# Tuning a two-helix minibinder against YabP

The target, sporulation protein YabP from Oscillospiraceae: MNENNIQTKPHNVIIDNRRKMELTGVRDVSGFDEQTVSLITEMGGLVIKGTGLHITRLSLDTGDVTVEGNVNAMQYTTAGTPSKGIVSKLFR

The starting binder, 64 residues long: SEFEEAYRAAVRIFESGVELFGRLRDKMSPAERKEVYRLLNLMLRRVHFLRRRVREEAEAEAAQ

The two are predicted to dock like this:
Amino acid sequence: MNENNIQTKPHNVIIDNRRKMELTGVRDVSGFDEQTVSLITEMGGLVIKGTGLHITRLSLDTGDVTVEGNVNAMQYTTAGTPSKGIVSKLFR
Amino acid sequence: SEFEEAYRAAVRIFESGVELFGRLRDKMSPAERKEVYRLLNLMLRRVHFLRRRVREEAEAEAAQ
Repeated sequence: MNENNIQTKPHNVIIDNRRKMELTGVRDVSGFDEQTVSLITEMGGLVIKGTGLHITRLSLDTGDVTVEGNVNAMQYTTAGTPSKGIVSKLFR
Repeated sequence: SEFEEAYRAAVRIFESGVELFGRLRDKMSPAERKEVYRLLNLMLRRVHFLRRRVREEAEAEAAQ
């Protein structure tokens, strides 16, 4: 199928040993700290939870992000509804 | 445009700052890391502000 027309970029996530995430199709970063990285992706908002999280590669022109740290969870949310502060239904 | 150039420059500075912090954080104290996270998130808000201004400029030009 012709998914590479100009309307959308593929969104892929590769998780290496829960210590490194490589993401494509990222449109924006909503916020981040050591416990949370919030992204806007082609497939919706994405909240990554963990410890020691930090971004080691960020290119919004190509839509590429690399997150390193200890990855505990990831949850897709609806676009434009960031998980600000508390992901009340998922993690405490 | 003037806002578009500022936006692109701000994005590049933000991306470089984030990547540099990621490579150097293990050499920082906890207090230094906390401060850098705070500053990077403030910079991110400025990047978003500039993007909004670029969108407003484009909408105004399209309405002419």

The site centered on two stretches of target strand, Asp28 to Asp33 and His54 to Ser59. Binder helix 1 lay against the hydrophobic Phe32, Ile55 and Leu58, while helix 2 ran along the target from Glu34 to Asp28.

All structures here were modeled, so every effect on binding is a prediction rather than a measurement. Each step was compared with the parent sequence, the best design up to that point.

## Step 1: L40M

Binder Leu40, on helix 2, rested against target Phe32. The predicted effect of L40M on affinity was negligible, so the parent stayed. Methionine met the same ring, and one flexible hydrophobic side chain apparently stood in for another.

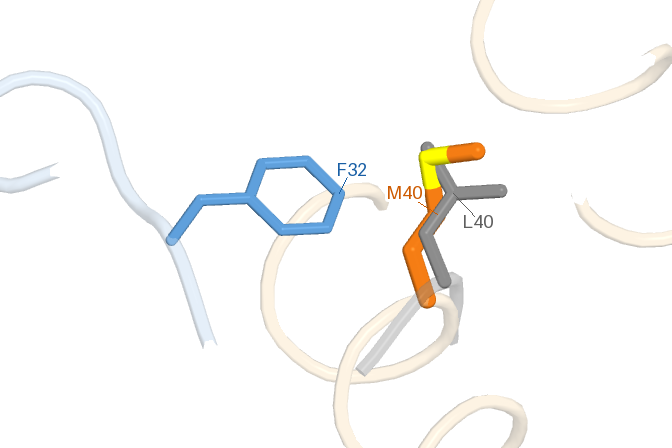
L40M beside target Phe32, with the old side chain in gray, the new one in orange and the target in blue. Dashes in these pictures mark polar contacts in a single prediction; the description keeps to bonds found in a majority of the models.

## Step 2: V18Y

Binder Val18, on helix 1, nestled among target Phe32, Ile55 and Leu58. Predicted binding strength for V18Y was far lower than for the parent, and the swap was dropped. The variant could not be placed reliably on the target. Tyrosine's ring was probably too large for a hollow that suited valine.

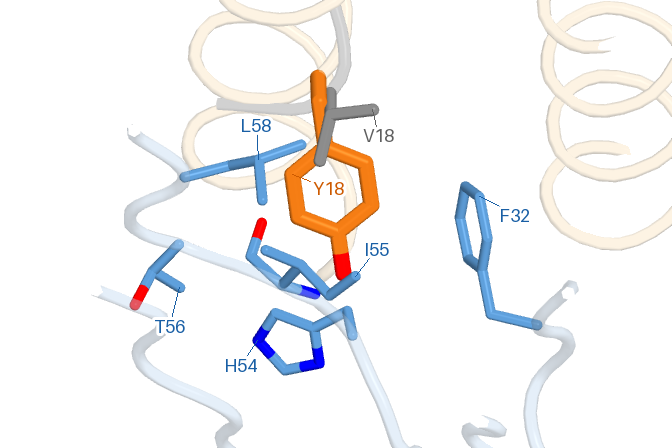
V18Y laid onto the earlier design's pose, with target Phe32, His54, Ile55, Thr56 and Leu58.

## Step 3: G22A

Binder Gly22, a turn further along, only grazed target His54, Ile55 and Thr56. Our calculations indicated that G22A favored complex formation, and it joined the parent sequence.

The new methyl group settled against Thr56, while binder Glu19 lost its contact there. Alanine likely filled a small gap, and it may also have steadied the helix, as it often does in place of glycine.

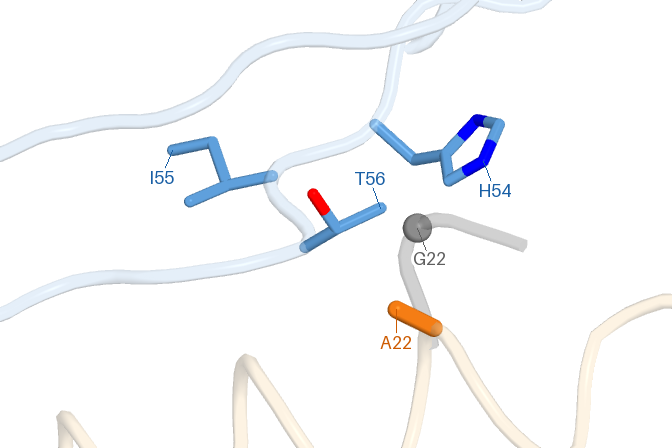
G22A with target His54, Ile55 and Thr56.

## Step 4: E15L and Y37H

Binder Glu15 touched target Leu58 and hydrogen-bonded to the Leu60 backbone. On helix 2, Tyr37 covered target Phe32, Asp33 and Glu34 and bonded to the Leu53 backbone. Carrying both swaps, the binder was predicted to underperform the parent, and neither was kept.

Leu15 and His37 retained the packing but made neither hydrogen bond, and binder Glu19 lost its bond to the Leu58 backbone. Weaker polar anchoring may have mattered, though the blame could not be divided between the swaps.

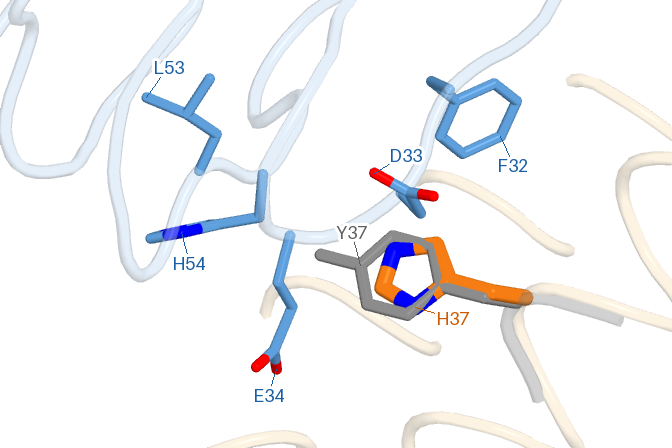
Y37H with target Phe32, Asp33, Glu34, Leu53 and His54.

## Step 5: A22G and L40F

Binder Ala22 sat against target Thr56, and Leu40 against Phe32. With these swaps, the modeled interaction was strongly disfavored, so the parent stood.

Phe40 still met Phe32, but Gly22 merely brushed His54, and binder Val18 lost touch with target Leu58. Undoing the alanine was a plausible cause, although this pair alone could not establish that.

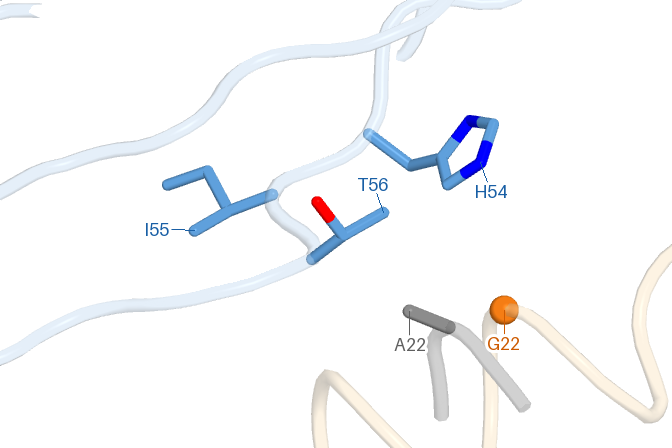
A22G with target His54, Ile55 and Thr56.

## Step 6: F21Y

Binder Phe21, on helix 1, had no lasting contact with the target. After F21Y, the binder was expected to hold on about as tightly as the parent, which remained in place. Tyrosine only skimmed target Glu34 and His54, presumably too lightly to matter.

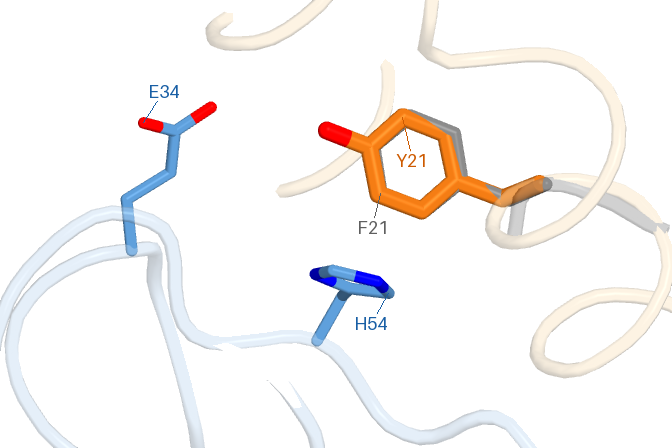
F21Y with target Glu34 and His54.

## Step 7: R25G

Binder Arg25, late in helix 1, formed a salt bridge with target Glu34 and leaned on His54. The predicted effect of R25G on affinity was severely detrimental, and arginine stayed. Glycine made no stable contact, suggesting that this spot needed a side chain long enough to reach those residues.

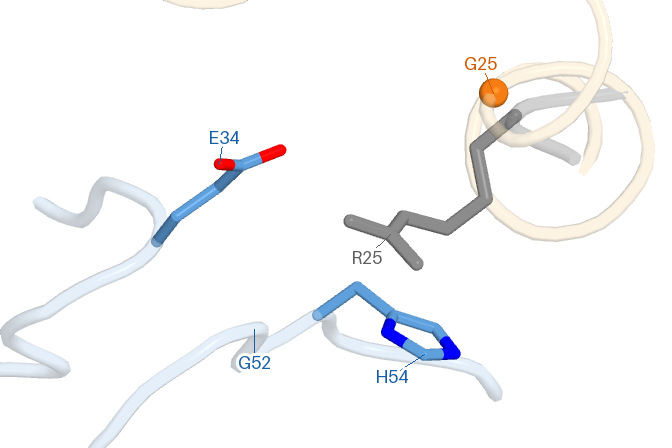
R25G with target Glu34, Gly52 and His54.

## Step 8: L44M and R51Y

On helix 2, binder Leu44 touched target Val29, and Arg51 paired with Asp28. Computed binding strength for the double variant was far below the parent's, so both swaps were discarded.

Met44 reached Val29 and Ser30, but Tyr51 found no steady partner, and binder His48 lost its hydrogen bond to the Val29 backbone. The polar contacts at this end may have been important, though neither swap was tested alone.

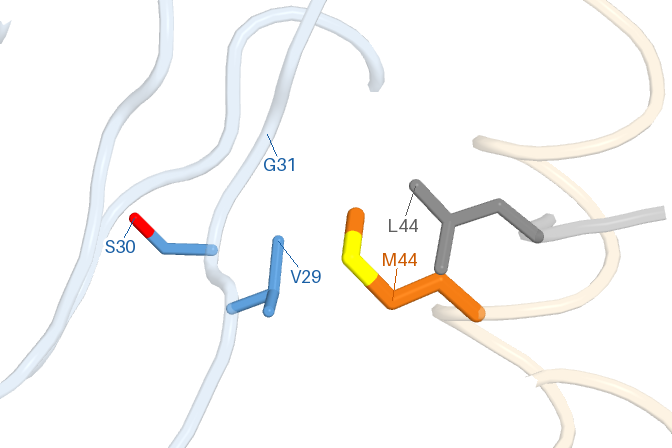
L44M with target Val29, Ser30 and Gly31.

## Step 9: E4L and Y37I

Binder Glu4, near the start of helix 1, had no regular target partner. Tyr37 lay over target Phe32, Asp33 and Glu34 and bonded to the Leu53 backbone. Our calculations indicated that the two swaps together favored the complex, and both entered the parent sequence.

Ile37 kept all three packing partners without the hydrogen bond, so that bond was apparently dispensable. Leu4 lightly touched target Leu90, and binder Val11 gained contact with Leu60. Better hydrophobic packing could explain the gain, but neither swap could claim it individually.

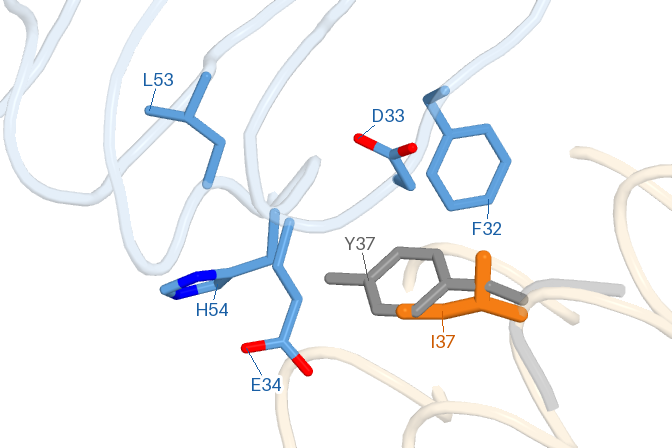
Y37I with target Phe32, Asp33, Glu34, Leu53 and His54.

## Step 10: R12E

Binder Arg12, on helix 1, made no persistent target contact. The binder carrying R12E fell short of the parent in predicted binding and was set aside.

Glu12 made no contact either, and binder Val11 slipped off target Leu60. Direct contacts explained little, though a new negative charge near target Asp61 might have been repelled.

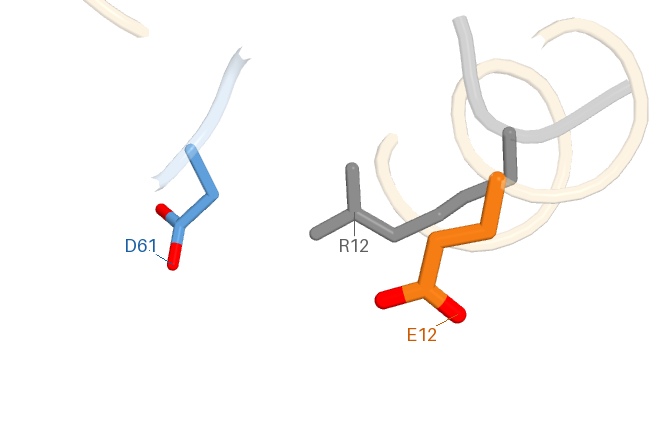
R12E with target Asp61.

## Step 11: L40F

Binder Leu40 still rested on target Phe32. Under L40F alone, the modeled interaction was essentially unaffected, and leucine was retained.

Phenylalanine kept the Phe32 contact, although the salt bridge between binder Arg51 and target Asp28 disappeared. This result pointed toward A22G as the main problem in step 5, with the caveat that the parent had since changed. It also suggested that losing the Arg51 bridge did not fully explain step 8.

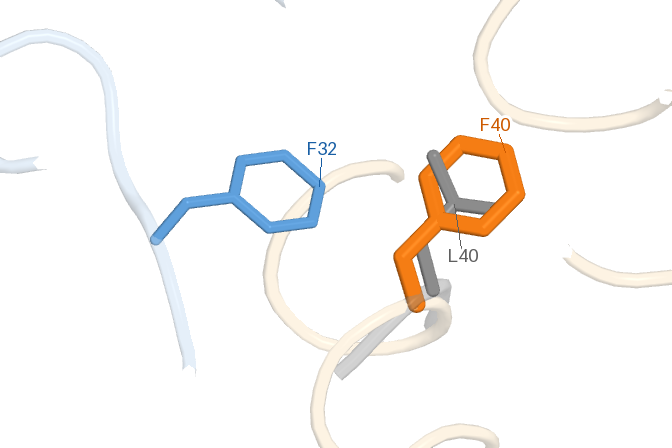
L40F with target Phe32.

## Step 12: I13A and I37R

Binder Ile13, on helix 1, had no steady target contact, while Ile37 covered target Phe32, Asp33 and Glu34. After these swaps, the binder was predicted to hold on more loosely than the parent, so neither was adopted.

Ala13 also stayed clear of the target. Arg37 kept the packing and formed a salt bridge with Glu34, but binder Arg33 lost its own bridge to that residue. The arginines may have competed for one partner, or trimming Ile13 may have loosened the binder's fold.

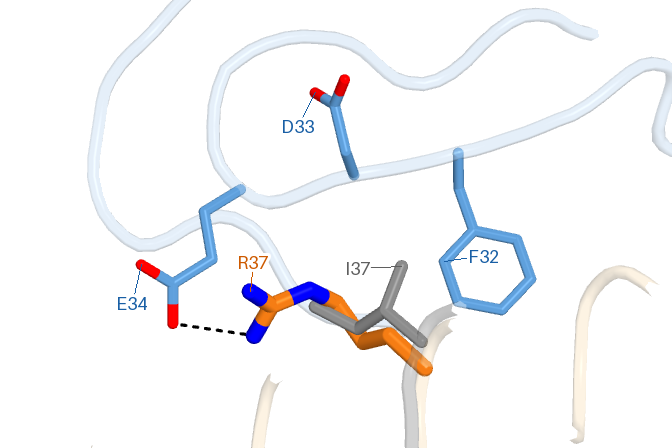
I37R with target Phe32, Asp33 and Glu34.

## Step 13: R25Q and L44R

Binder Arg25 engaged target Glu34 and His54, and Leu44 lay on Val29 and Ser30. The pair's predicted effect on affinity was detrimental, and the parent was kept.

Gln25 touched His54 but not Glu34. Arg44 added a contact with Gly31 and a hydrogen bond to the Ser30 backbone, while binder His48 lost its hold on Val29 and Ser30. Either the shorter reach at 25 or crowding from Arg44 could have been responsible.

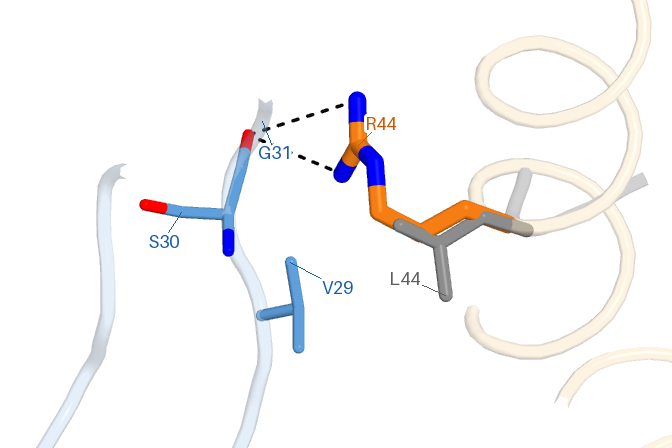
L44R with target Val29, Ser30 and Gly31, the old binder laid onto the new pose.

## Step 14: R25W

This swap again replaced binder Arg25, the partner of target Glu34 and His54. Predicted binding strength for R25W seemed level with the parent's, so arginine remained.

Tryptophan spread across Glu34, Gly52 and His54 with no salt bridge, while binder Glu19 lost its bond to the target Leu58 backbone. Broad packing could apparently substitute for charge at position 25.

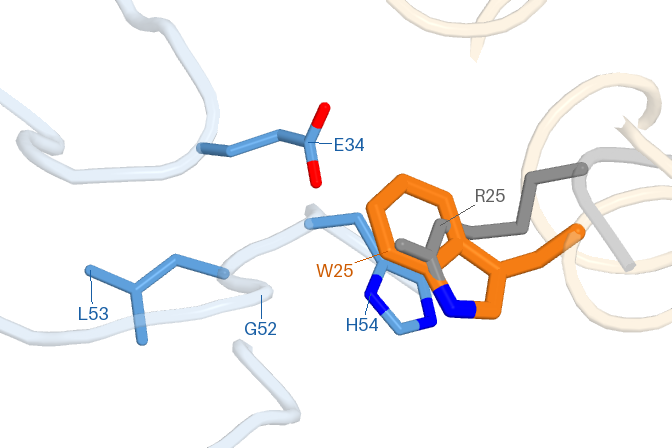
R25W with target Glu34, Gly52, Leu53 and His54.

## Step 15: L4I

Binder Leu4 made only glancing contact with target Leu90. Our calculations indicated that L4I was neutral toward complex formation, and it was not carried forward. Ile4 had no steady partner, and binder Val11 left target Leu60, so neither contact seemed essential.

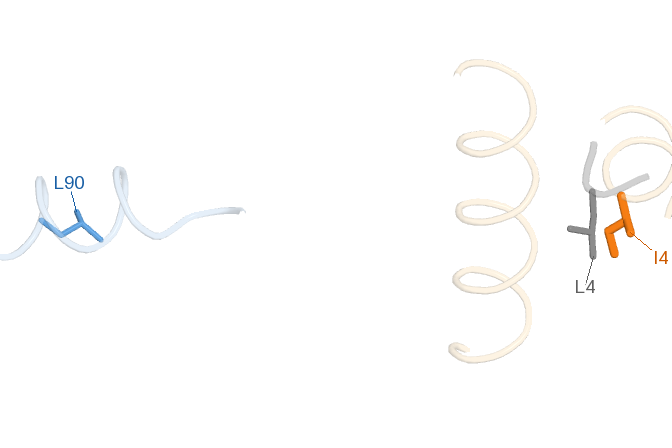
L4I with target Leu90.

## Step 16: R25A and R55I

Binder Arg25 reached target Glu34 and His54, whereas Arg55, on helix 2, had no consistent target contact. With both swaps, the binder was predicted to perform far worse than the parent, and it was rejected.

No dependable bound arrangement emerged. A short side chain at 25 fitted the glycine result, though a contribution from R55I could not be excluded.

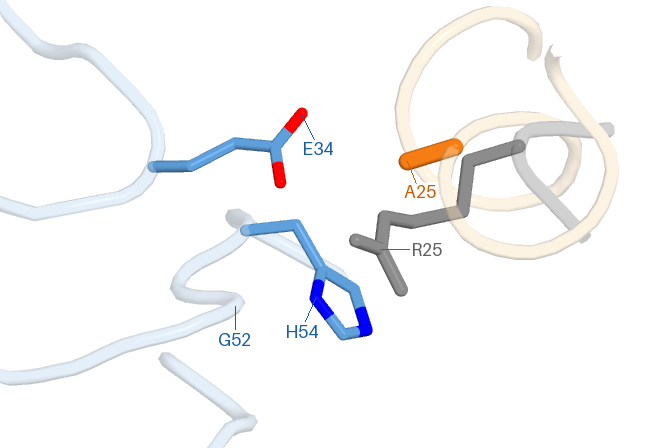
R25A laid onto the earlier design's pose, with target Glu34, Gly52 and His54.

## The overall best design

The best sequence came from step 9: SEFLEAYRAAVRIFESGVELFARLRDKMSPAERKEVIRLLNLMLRRVHFLRRRVREEAEAEAAQ

It carried E4L, G22A and Y37I and was predicted to bind far better than the starting design. Its confidently modeled interface also included a target helix, with binder Tyr7 and Arg51 against Phe91, and Val54 and Ala58 against Leu90.

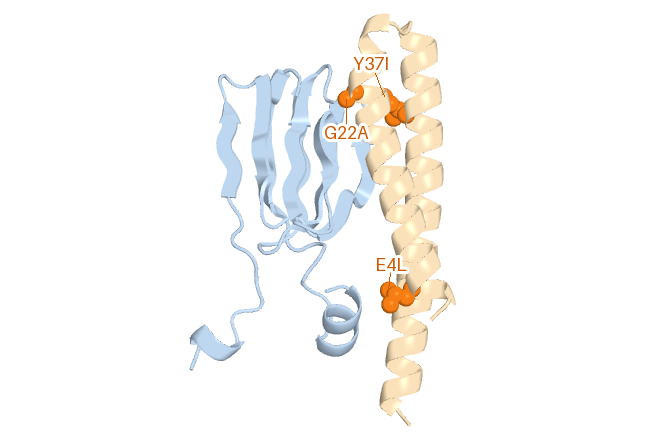
The final complex, with the target in pale blue, the binder in pale orange and side chains that differ from the start as orange spheres.

## What YabP wants from a binder

The predictions favored a snug hydrophobic center, with binder Phe14 and Val18 against target Phe32 and Leu58, and Ala22 against Thr56. Binder position 40 accepted leucine, methionine or phenylalanine beside Phe32. Isoleucine served at 37, although its benefit was only seen together with Leu4.

At the edge, they favored a large side chain at binder position 25, arginine or tryptophan, spanning target Glu34 and His54. The best model also kept binder Glu15, Glu19, Asn41 and His48 bonded to the target backbone, with Arg33 and Arg51 paired to target Glu34 and Asp28, though none of these was changed alone.

The predictions argued against tyrosine at binder position 18, glycine at 22, a tiny residue at 25 and glutamate at 12. They also gave no reward to variants whose new polar contacts came at the expense of a neighbor's.